# Tuning a minibinder against an archaeal PIN domain protein

Target, a PIN domain-containing protein from Archaea (possibly a single domain of it): MEEILYDTNILIDLLKQNTENIKGYTTALNIVEYPKILKIKQLNIIYPTPRDYKTAITISKNLYKKGKPVPAIDIITAAIAINRKLTLLTKNIHFKYIKEVEEKLQLKLIKHSFSIKPS

Starting minibinder, 64 residues: QLSFFDFLMNPDAIQAFLDAAAEVFANGGDEEDFDASQFYDVNSPEEPTPEQKEEFERRVLEAQ

Here is the predicted structure of the unmutated complex.
């Protein structure tokens, strides 16, 4: 089973579709941003650690060298995904810039809202 | 001084943390020159207790 770290924008779409049987991970920071994520009881909540912030500092340094500012919340999210070898699922283009300086980031970047496929 | 757990609950503090690190790099420093103790008690527990996790969930649900 692929180990998915869900970003907030993906979870918002899934909640709108009443998709509450979602397995994988999210971060406590995403829940602070959008508390309704707690309705998805199957998600494992990752609490960031100082090690995640240490990784985030390194990512921030590399982004600074490239002149590509990215919000701190996105940098921390990427650090968590890297440290735990999770695949980050998101619509946020800022993670493309992070991937350019951190090849270890496993990224699935979605350009549009989820749709339910007919079976 | 904030514990690490309380620091996590404040998105603005997280941005200030990485902005401060970027300033160290802009001045020619590296990771070793950054002092995290300006932002949280580095001696605080790194992992939330079960009680802190329950409080976290209660607080964010009550804010809904």
């Amino acid at each position: 089973m692929e180990e998915i770290l869900y970003d907030t924008n993906i979870l918002i779409d899934l909640l709108k579709q009443n998709t509450e049987n979602i397995k994988g991970y999210t971060t406590a920071l995403n829940i602070v941003e959008y508390p309704k994520i707690l309705k998805i009881k199957q998600l494992n909540i990752i609490y960031p650690t100082p090690r995640d912030y240490k990784t985030a500092i390194t990512i921030s340094k590399n982004l600074y060298k490239k002149g590509k500012p990215v919000p701190a919340i996105d940098i921390i999210t990427a650090a968590i995904a890297i440290n735990r070898k999770l695949t980050l699922l998101t619509k946020n283009i800022h993670f493309k810039y992070i991937k350019e300086v951190e090849e270890k980031l496993q990224l699935k970047l979605i350009k549009h809202s989820f749709s339910i496929k007919p079976s | 001084q904030l514990s690490f757990f309380d620091f996590l609950m404040n998105p603005d503090a997280i941005q200030a943390f990485l902005d401060a690190a970027a300033e160290v790099f802009a001045n020619g420093g590296d990771e070793e020159d950054f002092d995290a103790s300006q932002f949280y008690d580095v001696n605080s527990p790194e992992e939330p207790t079960p009680e802190q996790k329950e409080e976290f969930e209660r607080r964010v649900l009550e804010a809904q």

The site was largely helical. Binder helix 1 lay against the target's Pro48–Pro50 loop and Tyr53, while helix 2 followed the target helix carrying Tyr53, Ile57 and Lys61 and also reached target Ala72. Helix 3 covered a hydrophobic patch formed by target Ile31, Val32, Pro35, Leu38 and Tyr47.

All structures and binding effects here were computed, not measured. Each round was compared with the reference, meaning the best design up to that point.

## The Pro50 loop and its surroundings on the target

Round 1 put tyrosine in place of Phe4 and leucine in place of Gln15, and predicted binding was weaker. In helix 1, the tyrosine kept the phenylalanine's packing against target Pro48, Thr49, Pro50 and Tyr53, and added hydrogen bonds to the backbone of the first two. In helix 2, leucine gave up the glutamine's packing and backbone hydrogen bond with target Ala72, and binder Leu18 lost target Ala56, Ile57 and Ile75. Those losses may have outweighed the new bonds, but neither swap was tested alone. Both were dropped.

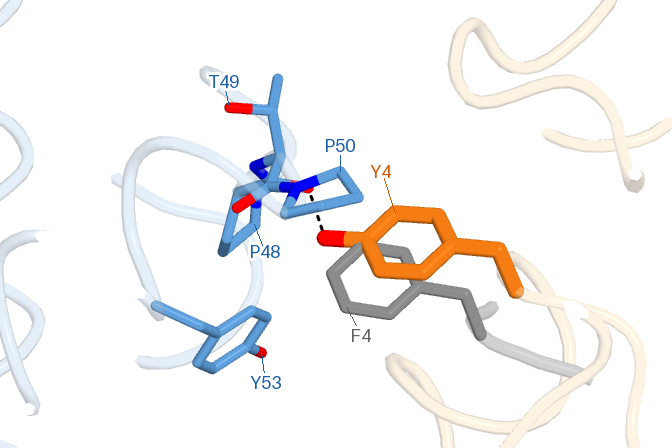
Tyrosine in place of Phe4 beside target Pro48, Thr49, Pro50 and Tyr53, with the old side chain gray, the new one orange and target residues blue. Only one of the repeated predictions is pictured each time, with dashes for its possible hydrogen bonds; the text counts only contacts that most of the models share.

In round 2, serine in place of Ala22 left predicted binding about the same. This helix 2 alanine had no stable target contact, whereas the serine hydroxyl hydrogen-bonded to target Ser60. Such a bond may only repay the cost of taking both groups away from water. Alanine stayed.

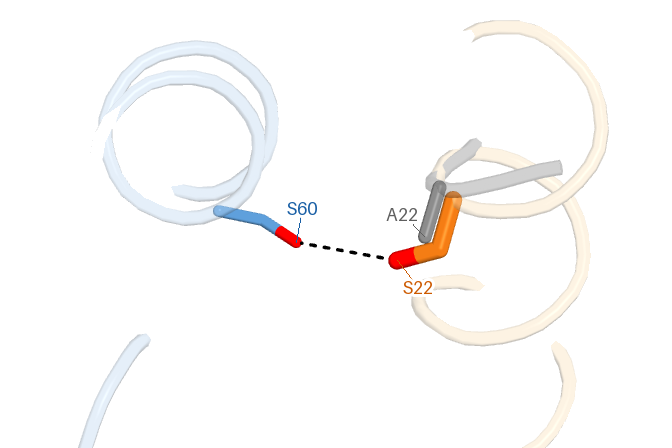
Serine in place of Ala22, with target Ser60.

Round 3 combined proline in place of Val42 with serine in place of Gln64, and the calculation showed no real preference. Binder loop position 42 made no lasting target contact with either residue, and at the C-terminus serine rested on target Pro35 as glutamine had. The interface was little altered, and the pair was not kept.

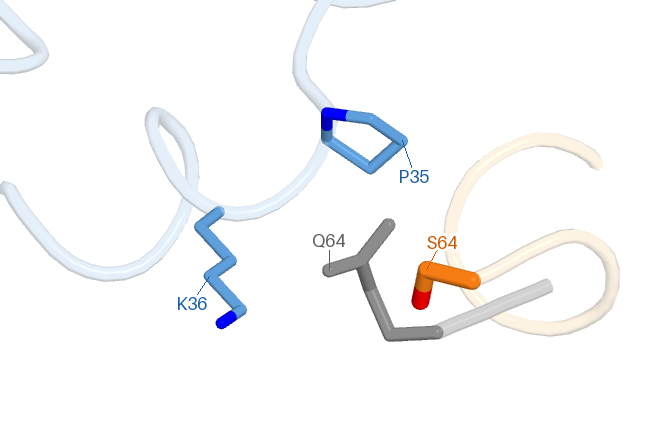
Serine in place of Gln64, near target Pro35 and Lys36.

Arginine in place of Glu46, in round 4, was strongly disfavored by the calculation. The glutamate, in a binder loop, had lain against target Pro50, while arginine only grazed target Thr49. Both the lost packing and the charge reversal could have mattered, although the glutamate had shown no salt bridge to the target. The reference stood.

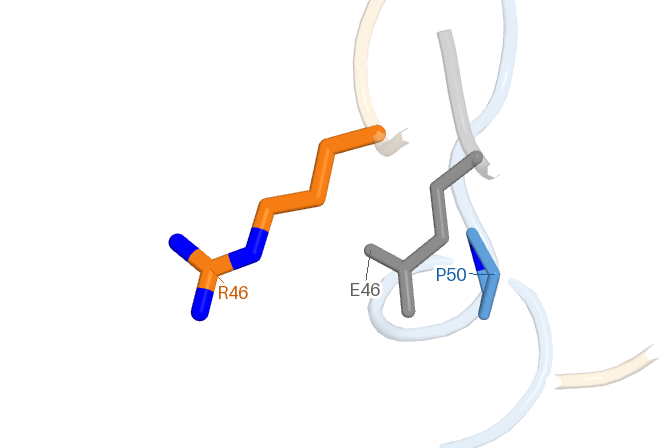
Arginine in place of Glu46, with target Pro50.

Round 5 tried histidine in place of Glu31, which was expected to reduce affinity. This binder loop glutamate had packed against target Ile57 and Lys61, hydrogen-bonded to target Thr58 and formed a salt bridge with the lysine. Histidine preserved the isoleucine contact and the hydrogen bond but lost the lysine altogether, a plausible source of the penalty. It was discarded.

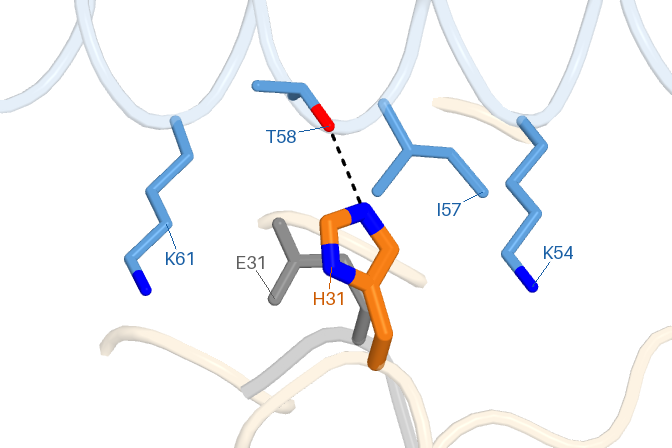
Histidine in place of Glu31, among target Lys54, Ile57, Thr58 and Lys61.

With leucine in place of Glu46 in round 6, predicted binding was weaker. Leucine still sat against target Pro50, so that contact was apparently not all the glutamate supplied. Removing the negative charge cost less than reversing it had, which suggested an electrostatic contribution. Glutamate was retained.

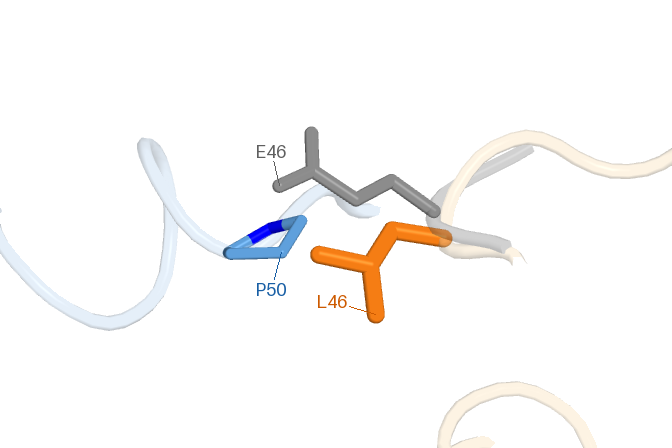
Leucine in place of Glu46, beside target Pro50.

## The target's Val32 patch and Ile57 helix

Round 7 introduced serine in place of Phe56 and phenylalanine in place of Gln64, a pair the calculation disfavored. The helix 3 ring at position 56 had covered target Ala28, Ile31, Val32 and Tyr47, whereas serine just brushed the tyrosine. The new terminal phenylalanine reached target Lys36 as well as Pro35, and binder Met9 picked up target Ala28 and Tyr47. Uncovering the hydrophobic patch seemed the likelier cause, though the swaps were not separated. Neither was carried forward.

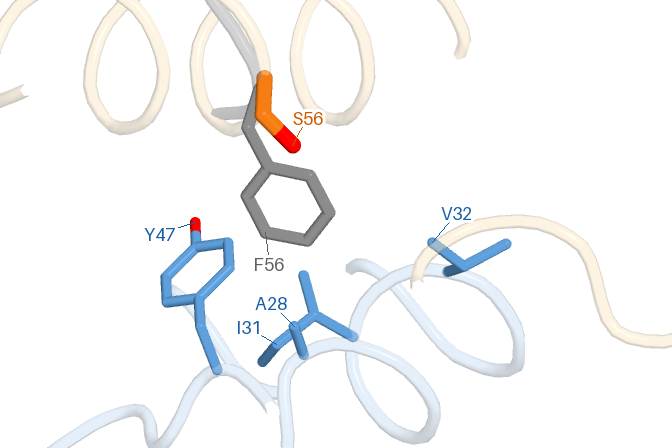
Serine in place of Phe56, facing target Ala28, Ile31, Val32 and Tyr47.

Leucine in place of Ala26 made no appreciable difference to expected affinity in round 8. The helix 2 alanine had touched target Tyr64, but the larger leucine found no consistent partner. That contact probably contributed little, and the reference kept alanine.

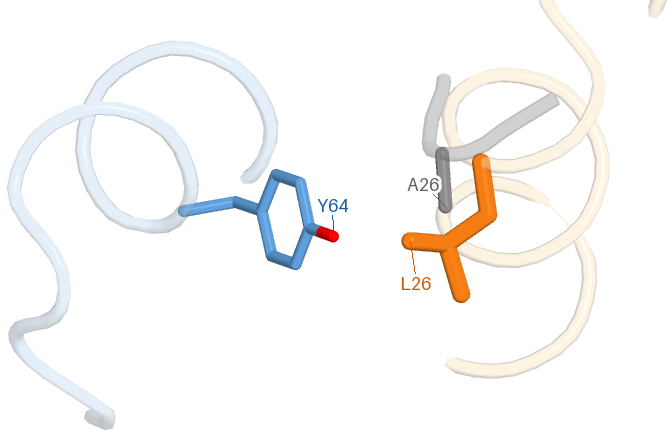
Leucine in place of Ala26, near target Tyr64.

In round 9, aspartate in place of Ala21 made predicted binding much weaker. Both residues contacted target Ile57 from helix 2, but a carboxylate is costly to strip of water against a hydrocarbon side chain, which likely explained much of the drop. Binder Leu18 also lost target Ile75, and binder Glu31 lost its packing against target Lys61. A new contact between binder Phe25 and target Lys65 did not rescue the design, and it was dropped.

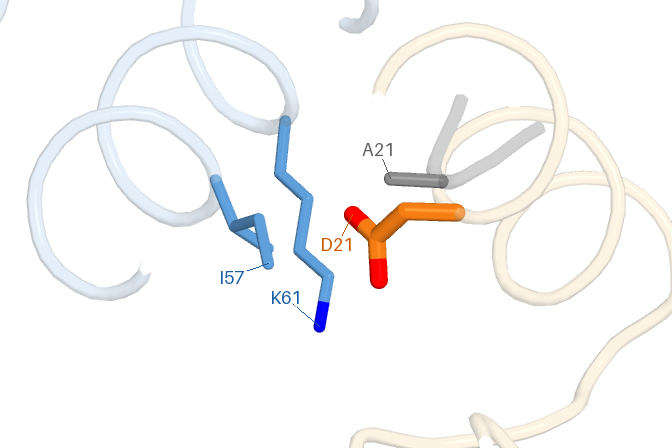
Aspartate in place of Ala21, with target Ile57 and Lys61.

Round 10 put phenylalanine in place of Val60 and was favored by the calculation. From helix 3, valine had touched target Ile31 and Pro35. The ring kept both and extended to target Val32, while binder Glu57 gained target Ile45. The larger nonpolar side chain appeared to cover this patch more completely. This design became the reference.

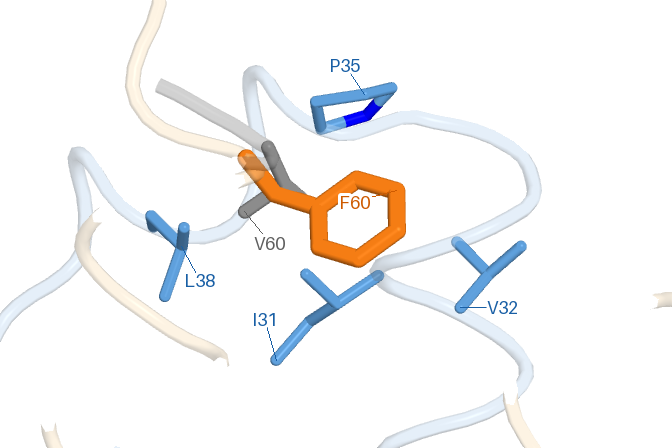
Phenylalanine in place of Val60, beside target Ile31, Val32, Pro35 and Leu38.

## Around target Pro50, Tyr53 and Lys61

Lysine in place of Glu46, in round 11, was expected to reduce affinity sharply. It still lay against target Pro50, although binder Ile14 lost target Ala72 and binder Phe25 lost target Tyr64. With leucine costly and both positive residues far more so, charge offered the most consistent reading of this position, perhaps through longer-range interactions. Glutamate stayed.

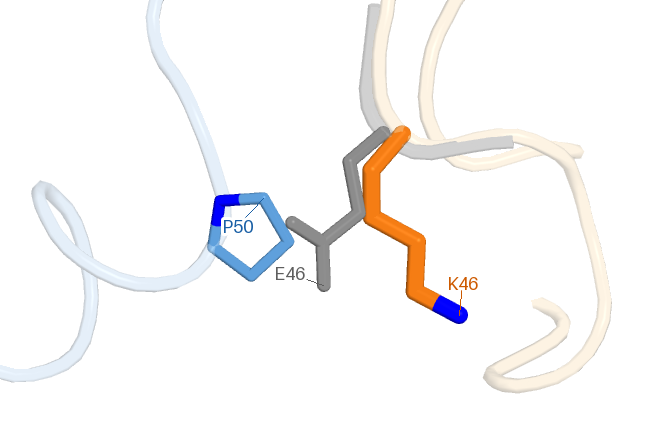
Lysine in place of Glu46, next to target Pro50.

Round 12 tested asparagine in place of Asp30, and predicted binding was essentially unchanged. In the reference, this loop aspartate formed a salt bridge with target Lys61, while the neutral amide made no persistent contact. The bridge may have been dispensable because binder Glu31 paired with the same lysine. The swap was not adopted.

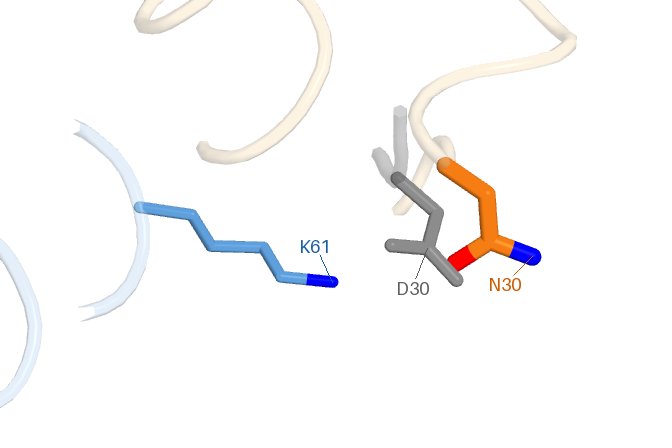
Asparagine in place of Asp30, with target Lys61.

Round 13 paired methionine in place of Leu8 with aspartate in place of Ile14, and predicted binding was stronger. In helix 1, leucine had touched target Pro48 and Tyr53, and methionine held only the proline in this model. In helix 2, isoleucine had contacted target Leu29, Tyr53 and Ala72, whereas aspartate met target Tyr53 and Ile76.

Those contacts did not readily explain the gain. A later model showed the aspartate hydrogen-bonding to target Tyr53, one possible reason a charge suited this spot, but neither swap could be credited alone. Both entered the reference.

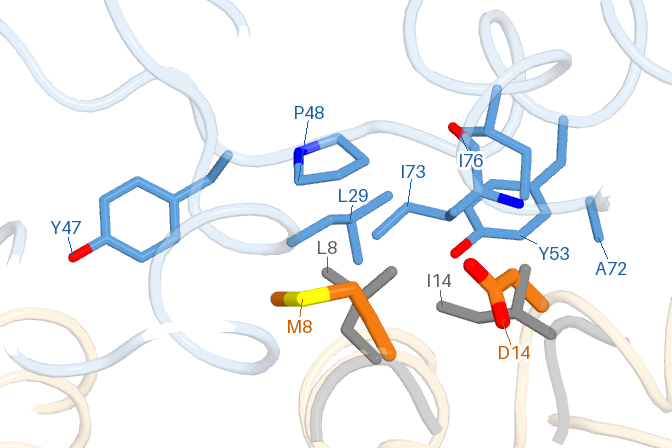
Aspartate in place of Ile14 and methionine in place of Leu8, amid target residues including Leu29, Pro48, Tyr53, Ala72 and Ile76.

The calculation was indifferent to proline in place of Glu31 in round 14. Proline lost the contacts with target Thr58 and the salt bridge, yet still packed against target Ile57 and Lys61. The backbone of binder Gly29 gained a hydrogen bond to that lysine, binder Gln64 gained one to the backbone of target Pro35, and binder Met8 shifted from target Pro48 to Tyr47. Set beside the histidine result, this suggested that staying engaged with the lysine mattered more than the salt bridge itself. The reference kept glutamate.

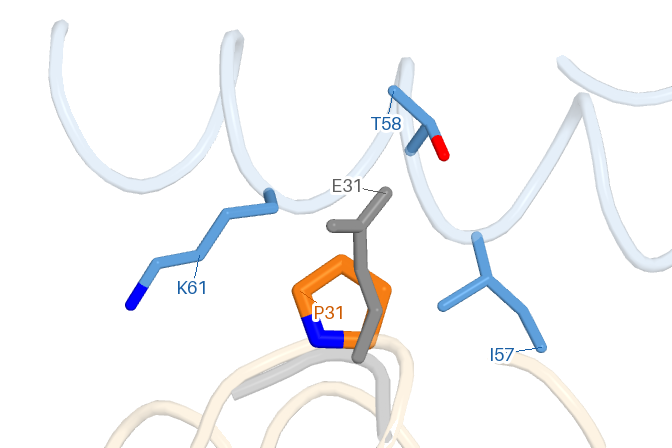
Proline in place of Glu31, alongside target Ile57, Thr58 and Lys61.

## The target's Tyr47 loop and the adjoining patch

In round 15, tyrosine in place of Phe4 together with aspartate in place of Glu47 was expected to reduce affinity. Tyrosine again kept the ring's packing and bonded to the backbone of target Pro48 and Thr49. Binder loop position 47 only skimmed target Thr49 before and after, and binder Met8 gained target Tyr47. No lost contact accounted for the result. Tyrosine had now appeared in two disfavored pairs, which cast suspicion on it without isolating it. Both swaps were left out.

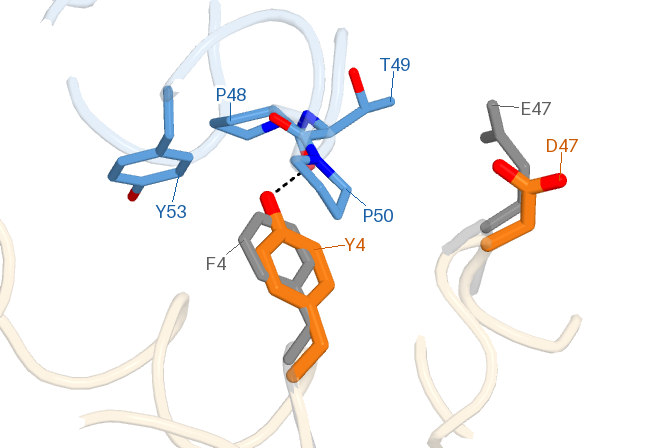
Tyrosine in place of Phe4 and aspartate in place of Glu47, with target Pro48, Thr49, Pro50 and Tyr53.

Round 16 put leucine in place of Tyr40, and predicted binding was far weaker. This loop tyrosine had made only glancing contact with target Pro50, while leucine settled against target Tyr53. Binder Met8 again gained target Tyr47, but binder Ala21 lost target Ile57 and binder Glu46 lost target Pro50. The tyrosine may have held the binder's own structure in a shape that supported other contacts. It remained in the reference.

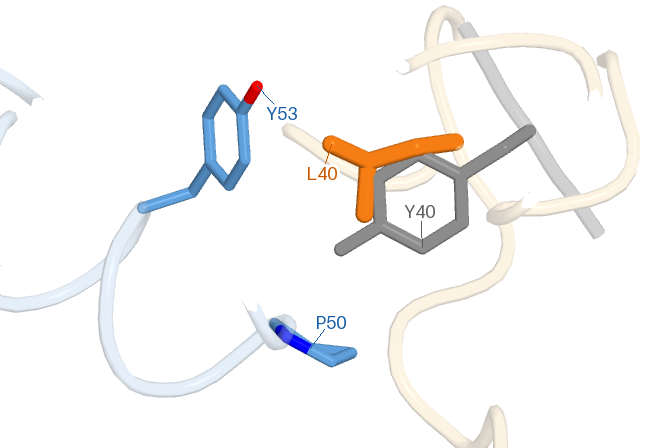
Leucine in place of Tyr40, near target Pro50 and Tyr53.

Leucine in place of Met9, in round 17, was expected to enhance affinity. The helix 1 methionine had grazed target Val32, and leucine lightly touched target Ala28 and Leu29 as well. Binder Met8 gained target Tyr47, but it had done so in rounds that brought no benefit too. A less flexible hydrophobic side chain may have suited this edge of the patch, although such faint contacts were thin evidence. The swap joined the reference.

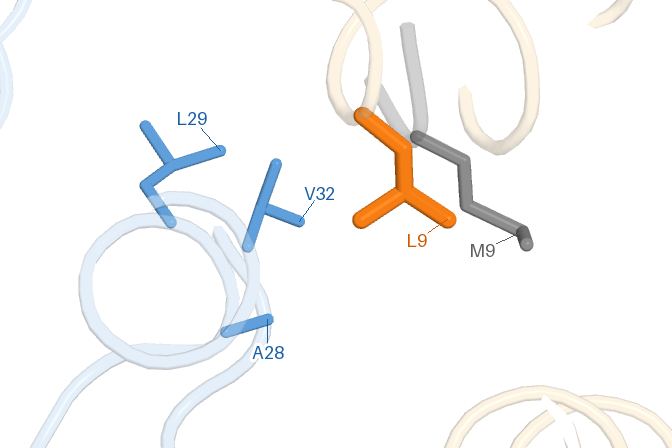
Leucine in place of Met9, beside target Ala28, Leu29 and Val32.

Round 18 tried alanine in place of Glu57, which the calculation disfavored. The helix 3 glutamate had packed against target Leu38 and Ile45, while alanine scarcely reached the leucine. Glutamate's methylene groups probably provided useful nonpolar contact despite its charged tip, and it was kept.

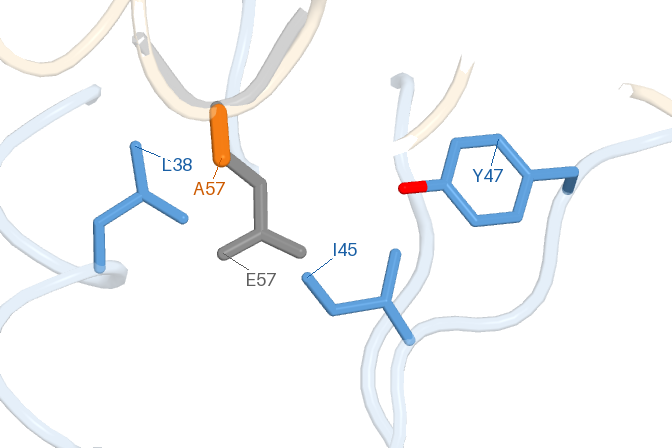
Alanine in place of Glu57, with target Leu38, Ile45 and Tyr47.

## The interface as a whole

The best design came from round 17. It carried methionine in place of Leu8, leucine in place of Met9, aspartate in place of Ile14 and phenylalanine in place of Val60. Its predicted binding was far stronger than the starting design's, and its interface was modelled with confidence.

Final sequence: QLSFFDFMLNPDADQAFLDAAAEVFANGGDEEDFDASQFYDVNSPEEPTPEQKEEFERRFLEAQ

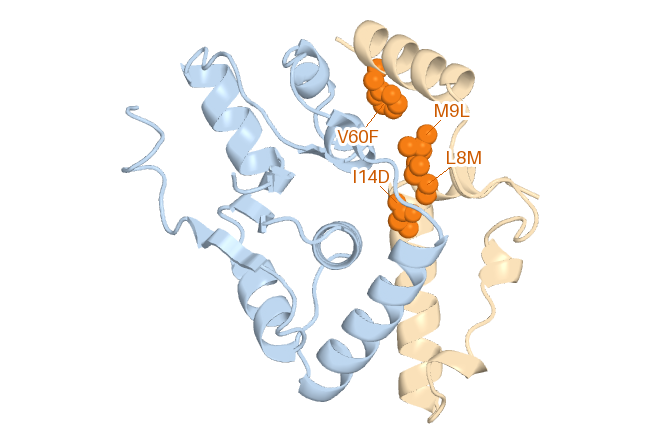
The whole final complex, with the target pale blue, the binder pale orange and side chains that differ from the start as orange spheres.

The predictions favored broad nonpolar coverage of the target's Val32 patch, with aromatic rings at binder positions 56 and 60, a side chain longer than alanine at 57 and leucine at 9. Binder Phe4 covered the target's Pro50 loop, while binder Phe17, Leu18, Ala21 and Phe25 lined the target's Ile57 helix, although only position 21 among these four was varied. Binder Met8 and Asp14 were favored as a pair. In the binder's loops, the calculation preferred glutamate at 46, tyrosine at 40 and a residue at 31 that stayed in contact with target Lys61.

The clearest things to avoid, by these predictions, were a positive charge at binder position 46, aspartate at 21 and leucine at 40. Tyrosine at 4, leucine at 15 and serine at 56 also warranted caution, though each was tested only in a pair. An added hydrogen bond was not enough in itself to raise expected affinity.